Designing a nanobody against a DUF3768 domain

This site asks a binder to satisfy two kinds of chemistry at once. A stretch of strand offers backbone groups that need hydrogen-bond partners, while the neighbouring helices and loops present mostly nonpolar side chains, with a few polar ones among them. The target is a DUF3768 domain-containing protein from an uncultured Tateyamaria species. Every structure and outcome here is a computed view of the interface, and none is a laboratory measurement.

Target sequence: MPDKATQIIQDANDRFRRGEPGILGQIVLTLGIAGTLEETGGAPLDVIAIVQAFDTFTEDDGPYGTHEFGSFQFAGEACFWKIDLYDNRLECGSPEATDLSKTTRVLTIMLASEY

Starting nanobody: QVQLVESGGGLVQAGGSLRLSCAASGRTSILLSMGWFRQAPGKEREIVGAINLLDDSTYYADSVRGRVTISRDYAQNTVYLQMNSLKPEDTAVYYCAAAYTLFYNTGLREDQVRYWGQGTQVTVSS

The two are predicted to dock like this:
Amino acid sequence: MPDKATQIIQDANDRFRRGEPGILGQIVLTLGIAGTLEETGGAPLDVIAIVQAFDTFTEDDGPYGTHEFGSFQFAGEACFWKIDLYDNRLECGSPEATDLSKTTRVLTIMLASEY
Amino acid sequence: QVQLVESGGGLVQAGGSLRLSCAASGRTSILLSMGWFRQAPGKEREIVGAINLLDDSTYYADSVRGRVTISRDYAQNTVYLQMNSLKPEDTAVYYCAAAYTLFYNTGLREDQVRYWGQGTQVTVSS
């Protein structure tokens, strides 16, 4: 049985990744992703939608089962997304990862080569 | 390639109002946020506010909250900063900024900004 803290963090990560309101955070595209969009004539929502729909978690995607990392393909490129949990000043890791009021999520979408 | 051009700066008396404009051109479909930063003499550049281009939600720094409003004109691809109740400490060069970051109540950090305008001077006399 996954512990309660893991389930709380996983749920918040999934809700944030899916774009549900009320969760503090940012979605960041790297220069590599922006370059791929420019080359293919795509829009940022094209790659964000793939990440929002992601549901193929494996044991290799994270040691704690919190749904904080995933790999996918976009425009023929290997890509990753990753959620990092920070304090609300974006300076340090969250002081309490299960407390949404103290945690700011940064979801970064990147080329695998940028990891 | 995105170009940002600010306008609307100038001299205004304390208590007055000013509206800044930032016209964006080029490949603007890749932008996720736009906003305004300012730099007073001898100080570091700081955020004034920003707009999330997906849902039009806004963020304002505490020093200006309640006195400024950011809005946009989709047809002219322009973002505005309406500033009211201006104070001498609002004197600064104001820069338009654009980024590949969608924010949800967090604002933008300067190091996330991808494109900057050249800046427009705002001077508030007492």

Numbering runs sequentially along each chain and follows no antibody scheme. Substitutions are always in the binder, and each variant is made from the running best and compared with it.

In the starting model, CDR3 lies along the target's strand, with binder Y100, L102 and Y104 forming backbone hydrogen bonds to target L29, I27 and G25 respectively. Binder T106, G107 and Q112 hydrogen-bond to target Q26. CDR1 reaches the target's L29, E38 and P44, and CDR2 meets its L45.

The first variant, I to L at position 30 in CDR1, ranks about level with the start. Isoleucine only grazes target P44, whereas leucine rests against A34, L37, E38 and P44, and binder R109 gains a hydrogen bond to the backbone of target L90. The broader contact brings no predicted benefit, so I30 stays.

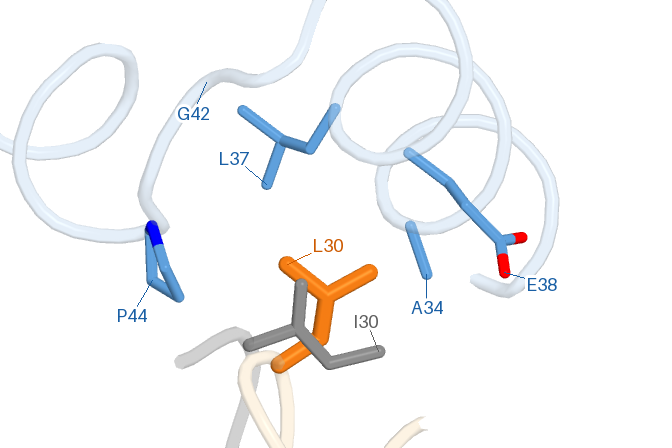
I to L at position 30 near target A34, L37, E38 and P44, with the old side chain gray, the new one orange and target residues blue. Only one of the repeated predictions is pictured each time, with dashes for its possible hydrogen bonds; only those that persist from model to model count as bonds in the text.

Changing L to R at position 54 in CDR2 is expected to enhance affinity. Both side chains lie against target L45, so the contacts do not explain the gain. Arginine may keep a nonpolar contact through its long stem while offering water a charged tip. This variant becomes the running best.

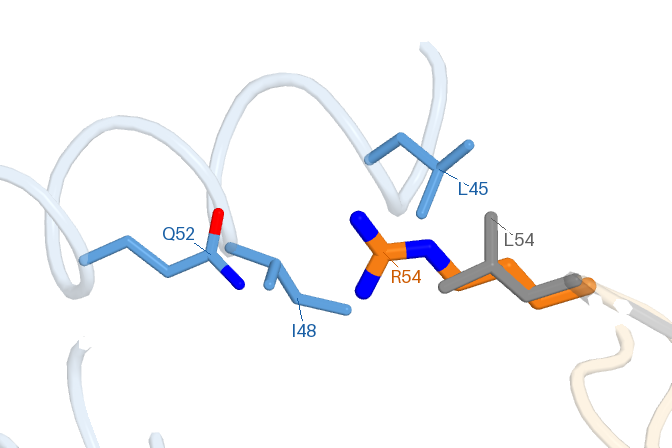
L to R at position 54, with target L45, I48 and Q52.

With R to L at position 109 in CDR3, predicted affinity is essentially unchanged. Either residue leans on L90 in a target loop, which suggests that this contact does not need a charge. R109 is retained.

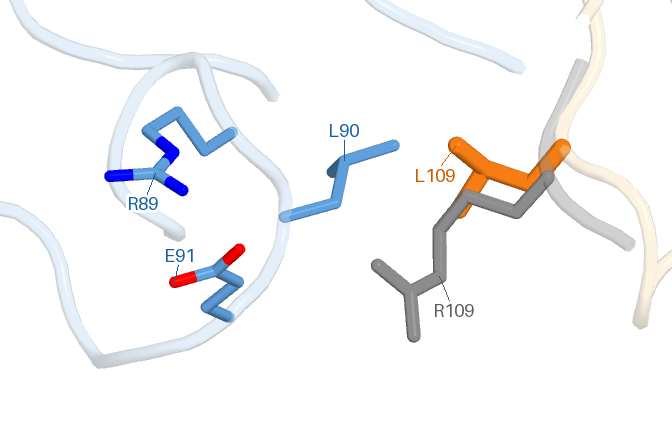
R to L at position 109, with target R89, L90 and E91.

Substituting L to V at position 32 in CDR1 also leaves the ranking about where it was. Leucine touches target L29 and P44, while the shorter valine meets L45. Binder R27 moves from target E38 to G41, and binder I30 also leaves E38. Binder Y100 gains target P44 but loses its backbone bond to L29. The interface seems to rearrange with little net effect, and L32 stays.

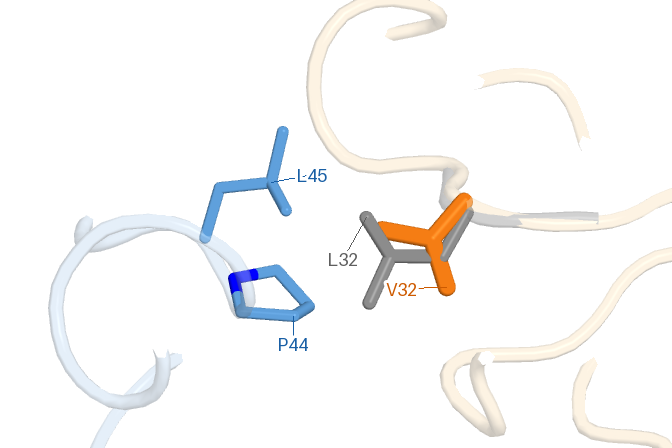
L to V at position 32 near target P44 and L45, with the old binder laid onto the new pose.

At the same position 32, L to W ranks far worse. The leucine's contacts with target L29 and P44 give way to a model with no reliable placement of the binder. A likely reading is that the large, rigid indole cannot fit where leucine does, and the substitution is dropped.

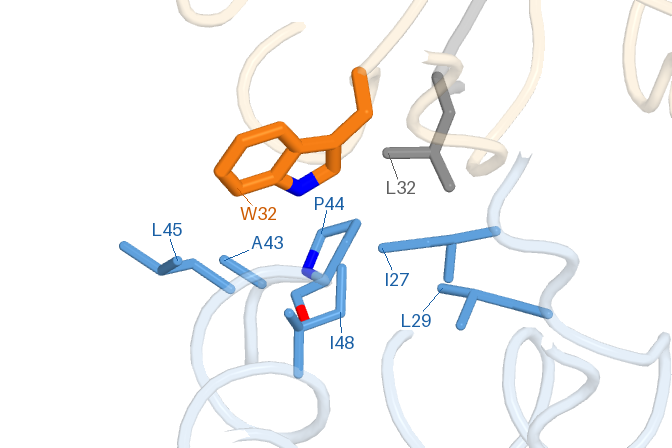
L to W at position 32, with target L29, P44, L45 and I48.

A variant combining S to T at position 29 in CDR1 with Y to S at position 104 in CDR3 is predicted to bind more weakly. Position 29 only brushes target P44 either way. Serine at 104 keeps the backbone bond to target G25 and adds another hydrogen bond to that backbone, but loses the ring's contacts with F16, G25 and I27. That loss could matter, although the pair does not reveal which substitution is responsible. Neither is kept.

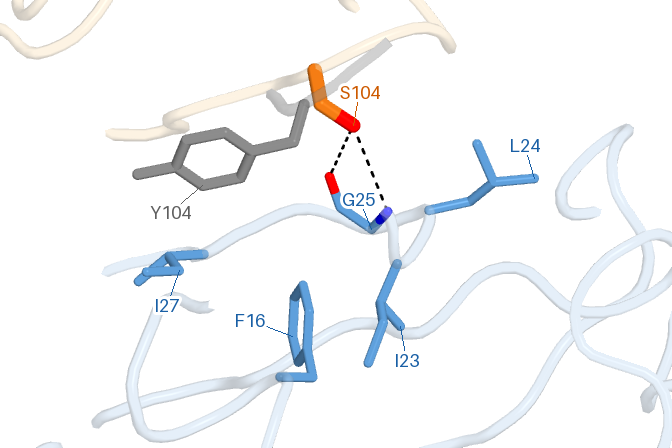
Y to S at position 104, with target F16, G25 and I27.

Pairing L to F at position 32 with T to V at position 106 in CDR3 is expected to reduce affinity sharply. Beforehand, L32 contacts target L29 and P44, and T106 lies along target L24, G25 and Q26, hydrogen-bonding to the last. Afterwards, no dependable pose emerges. Crowding by an aromatic ring would agree with the tryptophan result, but valine also removes a hydroxyl, so the cause remains open. Both are discarded.

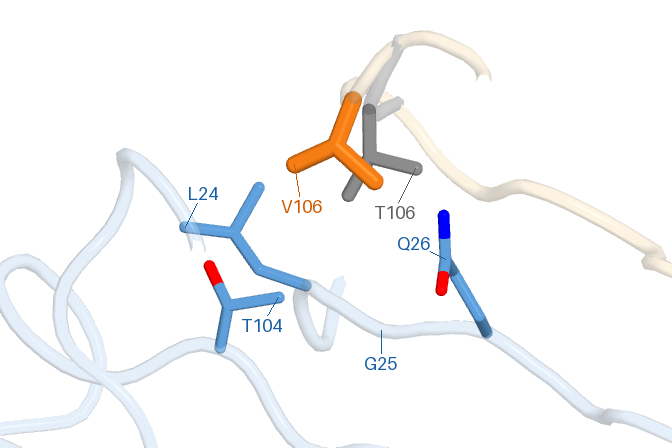
T to V at position 106, with target L24, G25 and Q26.

Together, I to E at position 30 and R to Q at position 54 rank far worse. Position 30 trades its contact with target E38 for one with L37, while glutamine at 54 still meets target L45. The pair removes a positive charge and adds a negative one near E38, which may be unfavourable on this acidic target. Their separate effects are unknown, and the running best stands.

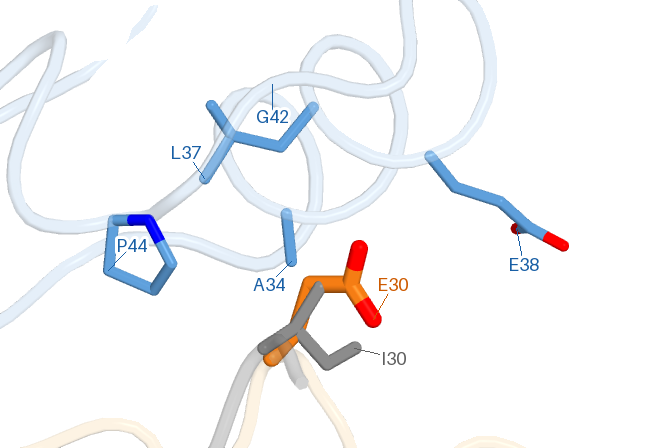
I to E at position 30, with target L37, E38 and P44.

The variant with T to V at position 101 in CDR3 is predicted to bind more tightly. Both residues sit against Q26 and V28 on the target's strand. Valine keeps threonine's branched shape, which suits an extended backbone, and swaps the hydroxyl for a methyl group that plausibly makes a better neighbour for V28. V101 joins R54 in the running best.

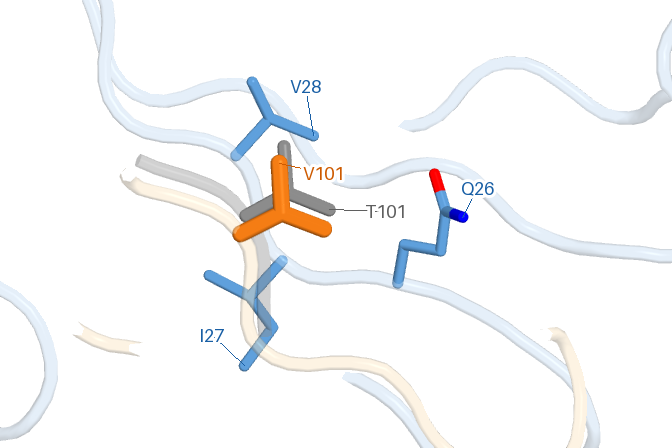
T to V at position 101, with target Q26, I27 and V28.

Changing R to H at position 114 in CDR3 is expected to reduce affinity. Histidine touches target L31 just as arginine does, so the contacts give no clear reason. Its polar ring may fit the leucine less well than an aliphatic chain. R114 remains.

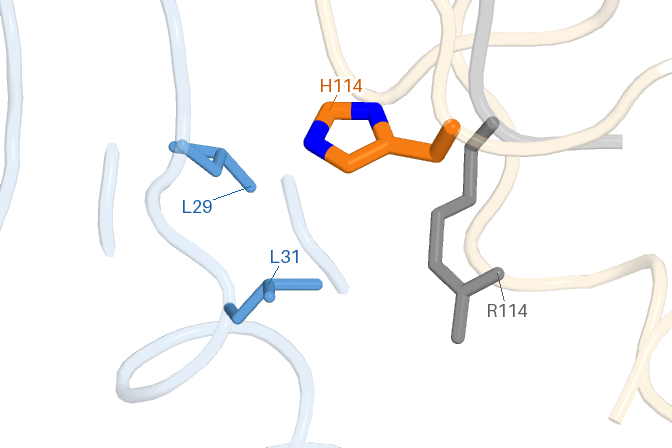
R to H at position 114, with target L29 and L31.

For R to S at position 27 in CDR1, the ranking hardly moves. Serine keeps the contact with target E38 and adds a hydrogen bond to it, and the backbone of binder Q1 forms another. These bonds may simply replace ones made with water. The substitution is not carried forward.

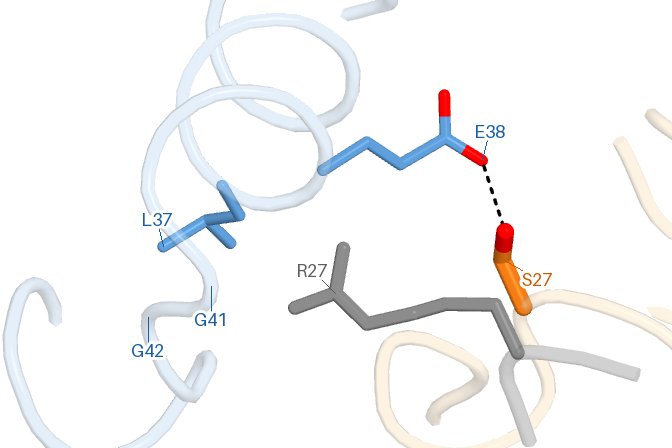
R to S at position 27, with target L37, E38 and G41.

Combining N to G at position 105 with R to L at position 109, both in CDR3, ranks better. Position 105 only skims target L24 before and after, and position 109 stays against target L90. Binder T106 actually loses its contact with L24 and its hydrogen bond to Q26, so the contacts do not account for the gain. Glycine may let the loop bend more comfortably. L109 alone made little difference earlier, but that design lacked V101, and G105 is untested alone. Both enter the running best.

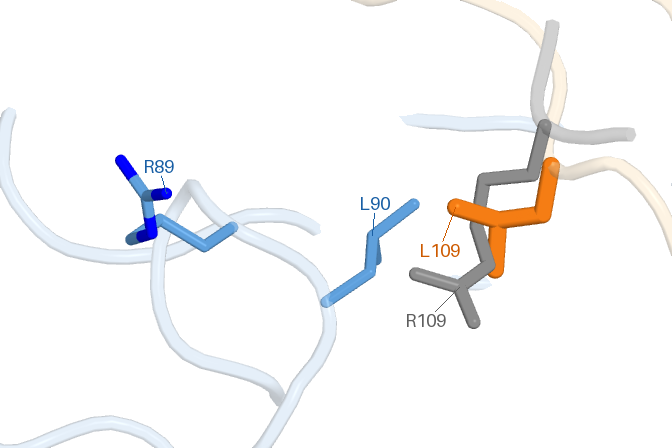
R to L at position 109, with target R89 and L90.

With R to V at position 114, the binder is predicted to bind about as tightly as before. Valine keeps the contact with target L31, which binder Y100 now touches too, while binder I30 loses target P44. Set beside histidine, this suggests that aliphatic contact matters more here than charge. R114 is left in place.

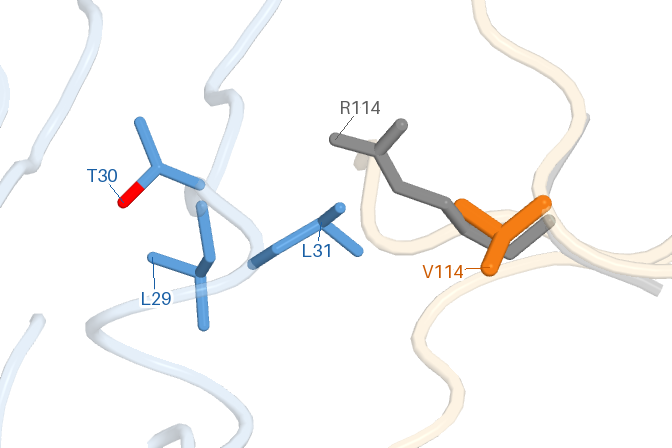
R to V at position 114, with target L29, T30 and L31.

A variant carrying R to Y at position 27 and I to P at position 30 ranks much the same as the running best. Tyrosine gives up target E38 and finds no stable partner, while proline preserves the contact with P44. Binder T28 gains a hydrogen bond to the E38 backbone, and binder S29 settles against target L37 and E38. In CDR3, Y104 loses its side-on contact with target G25, and R114 leaves target L31. Gains and losses appear to balance, and neither substitution is adopted.

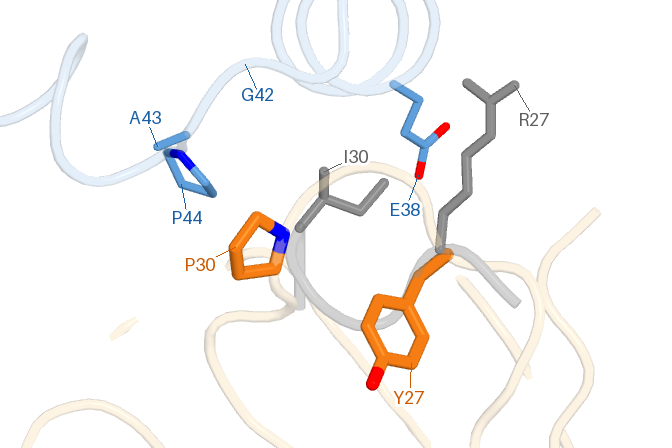
R to Y at position 27 and I to P at position 30, with target E38 and P44.

On its own, Y to S at position 104 leaves predicted affinity about unchanged. The ring's contacts with target F16, G25 and I27 disappear, but the backbone bond to G25 holds and serine hydrogen-bonds to the backbone of target I23. Binder L32 gains target I48, and binder I30 loses P44. The ring therefore looks dispensable in this design, and the earlier paired setback may reflect T29 or the different surrounding sequence. Y104 stays.

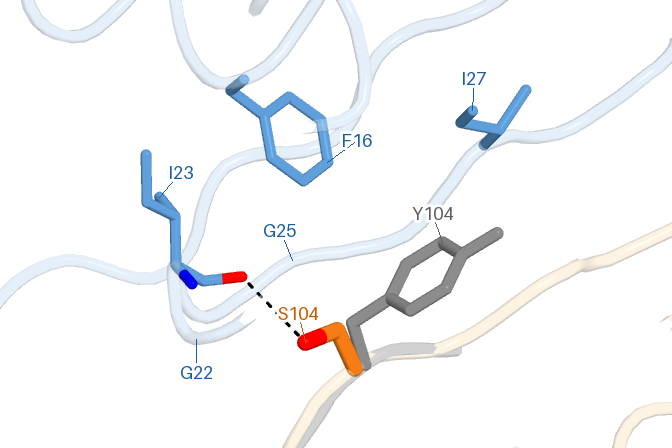
Y to S at position 104, with target F16, I23, G25 and I27.

Substituting Y to I at position 100 in CDR3 is predicted to weaken binding. Isoleucine keeps both the backbone bond and the side-chain contact with target L29, but no longer reaches A34. Tyrosine's length probably helps it span from strand to helix, and it is retained.

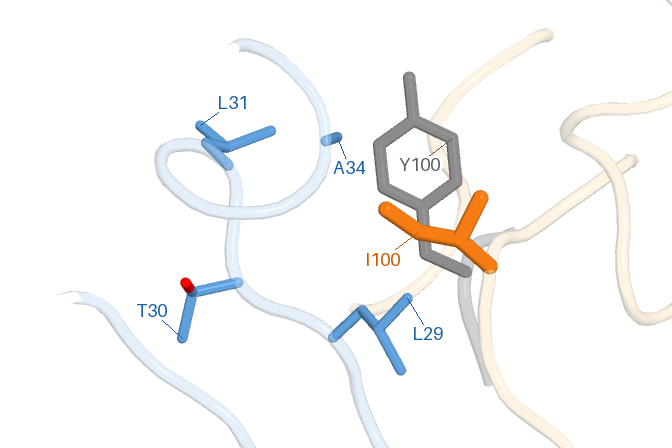
Y to I at position 100, with target L29, L31 and A34.

The best design overall carries L to R at position 54, T to V at position 101, N to G at position 105 and R to L at position 109. It ranks far better than the start, and its interface is predicted with confidence.

Final nanobody: QVQLVESGGGLVQAGGSLRLSCAASGRTSILLSMGWFRQAPGKEREIVGAINLRDDSTYYADSVRGRVTISRDYAQNTVYLQMNSLKPEDTAVYYCAAAYVLFYGTGLLEDQVRYWGQGTQVTVSS

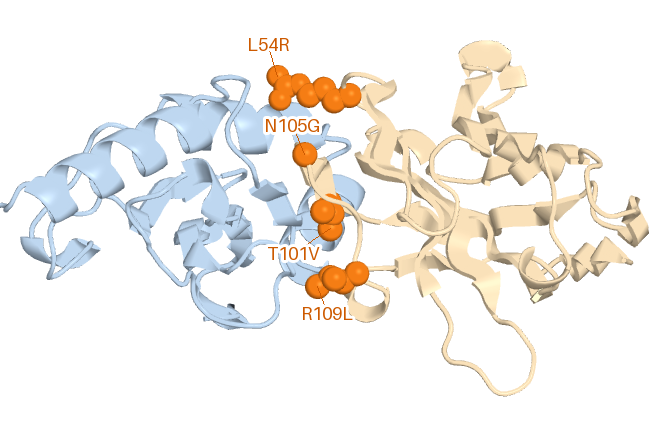
The whole final complex, with the target pale blue, the binder pale orange and side chains that differ from the start as orange spheres.

The predictions favor a CDR3 that pairs with the target's strand, through backbone bonds from binder positions 100, 102 and 104 to target L29, I27 and G25, with binder G107 and Q112 bonding to target Q26. Along that stretch, they favor tyrosine over isoleucine at 100 to reach target A34, and valine over threonine at 101 beside target V28. Position 104 can accept serine in the final design. Glycine at 105 and leucine at 109 are favored as a pair, and position 114 does better against target L31 with arginine or valine than with histidine.

Outside CDR3, the predictions favor arginine at 54 over target L45 and a modest aliphatic side chain at 32, while positions 27 and 30 tolerate several replacements. They argue against bulky aromatics at 32, most clearly tryptophan, and against combining glutamate at 30 with glutamine at 54. Extra contacts or hydrogen bonds alone are a poor guide to predicted affinity at this site.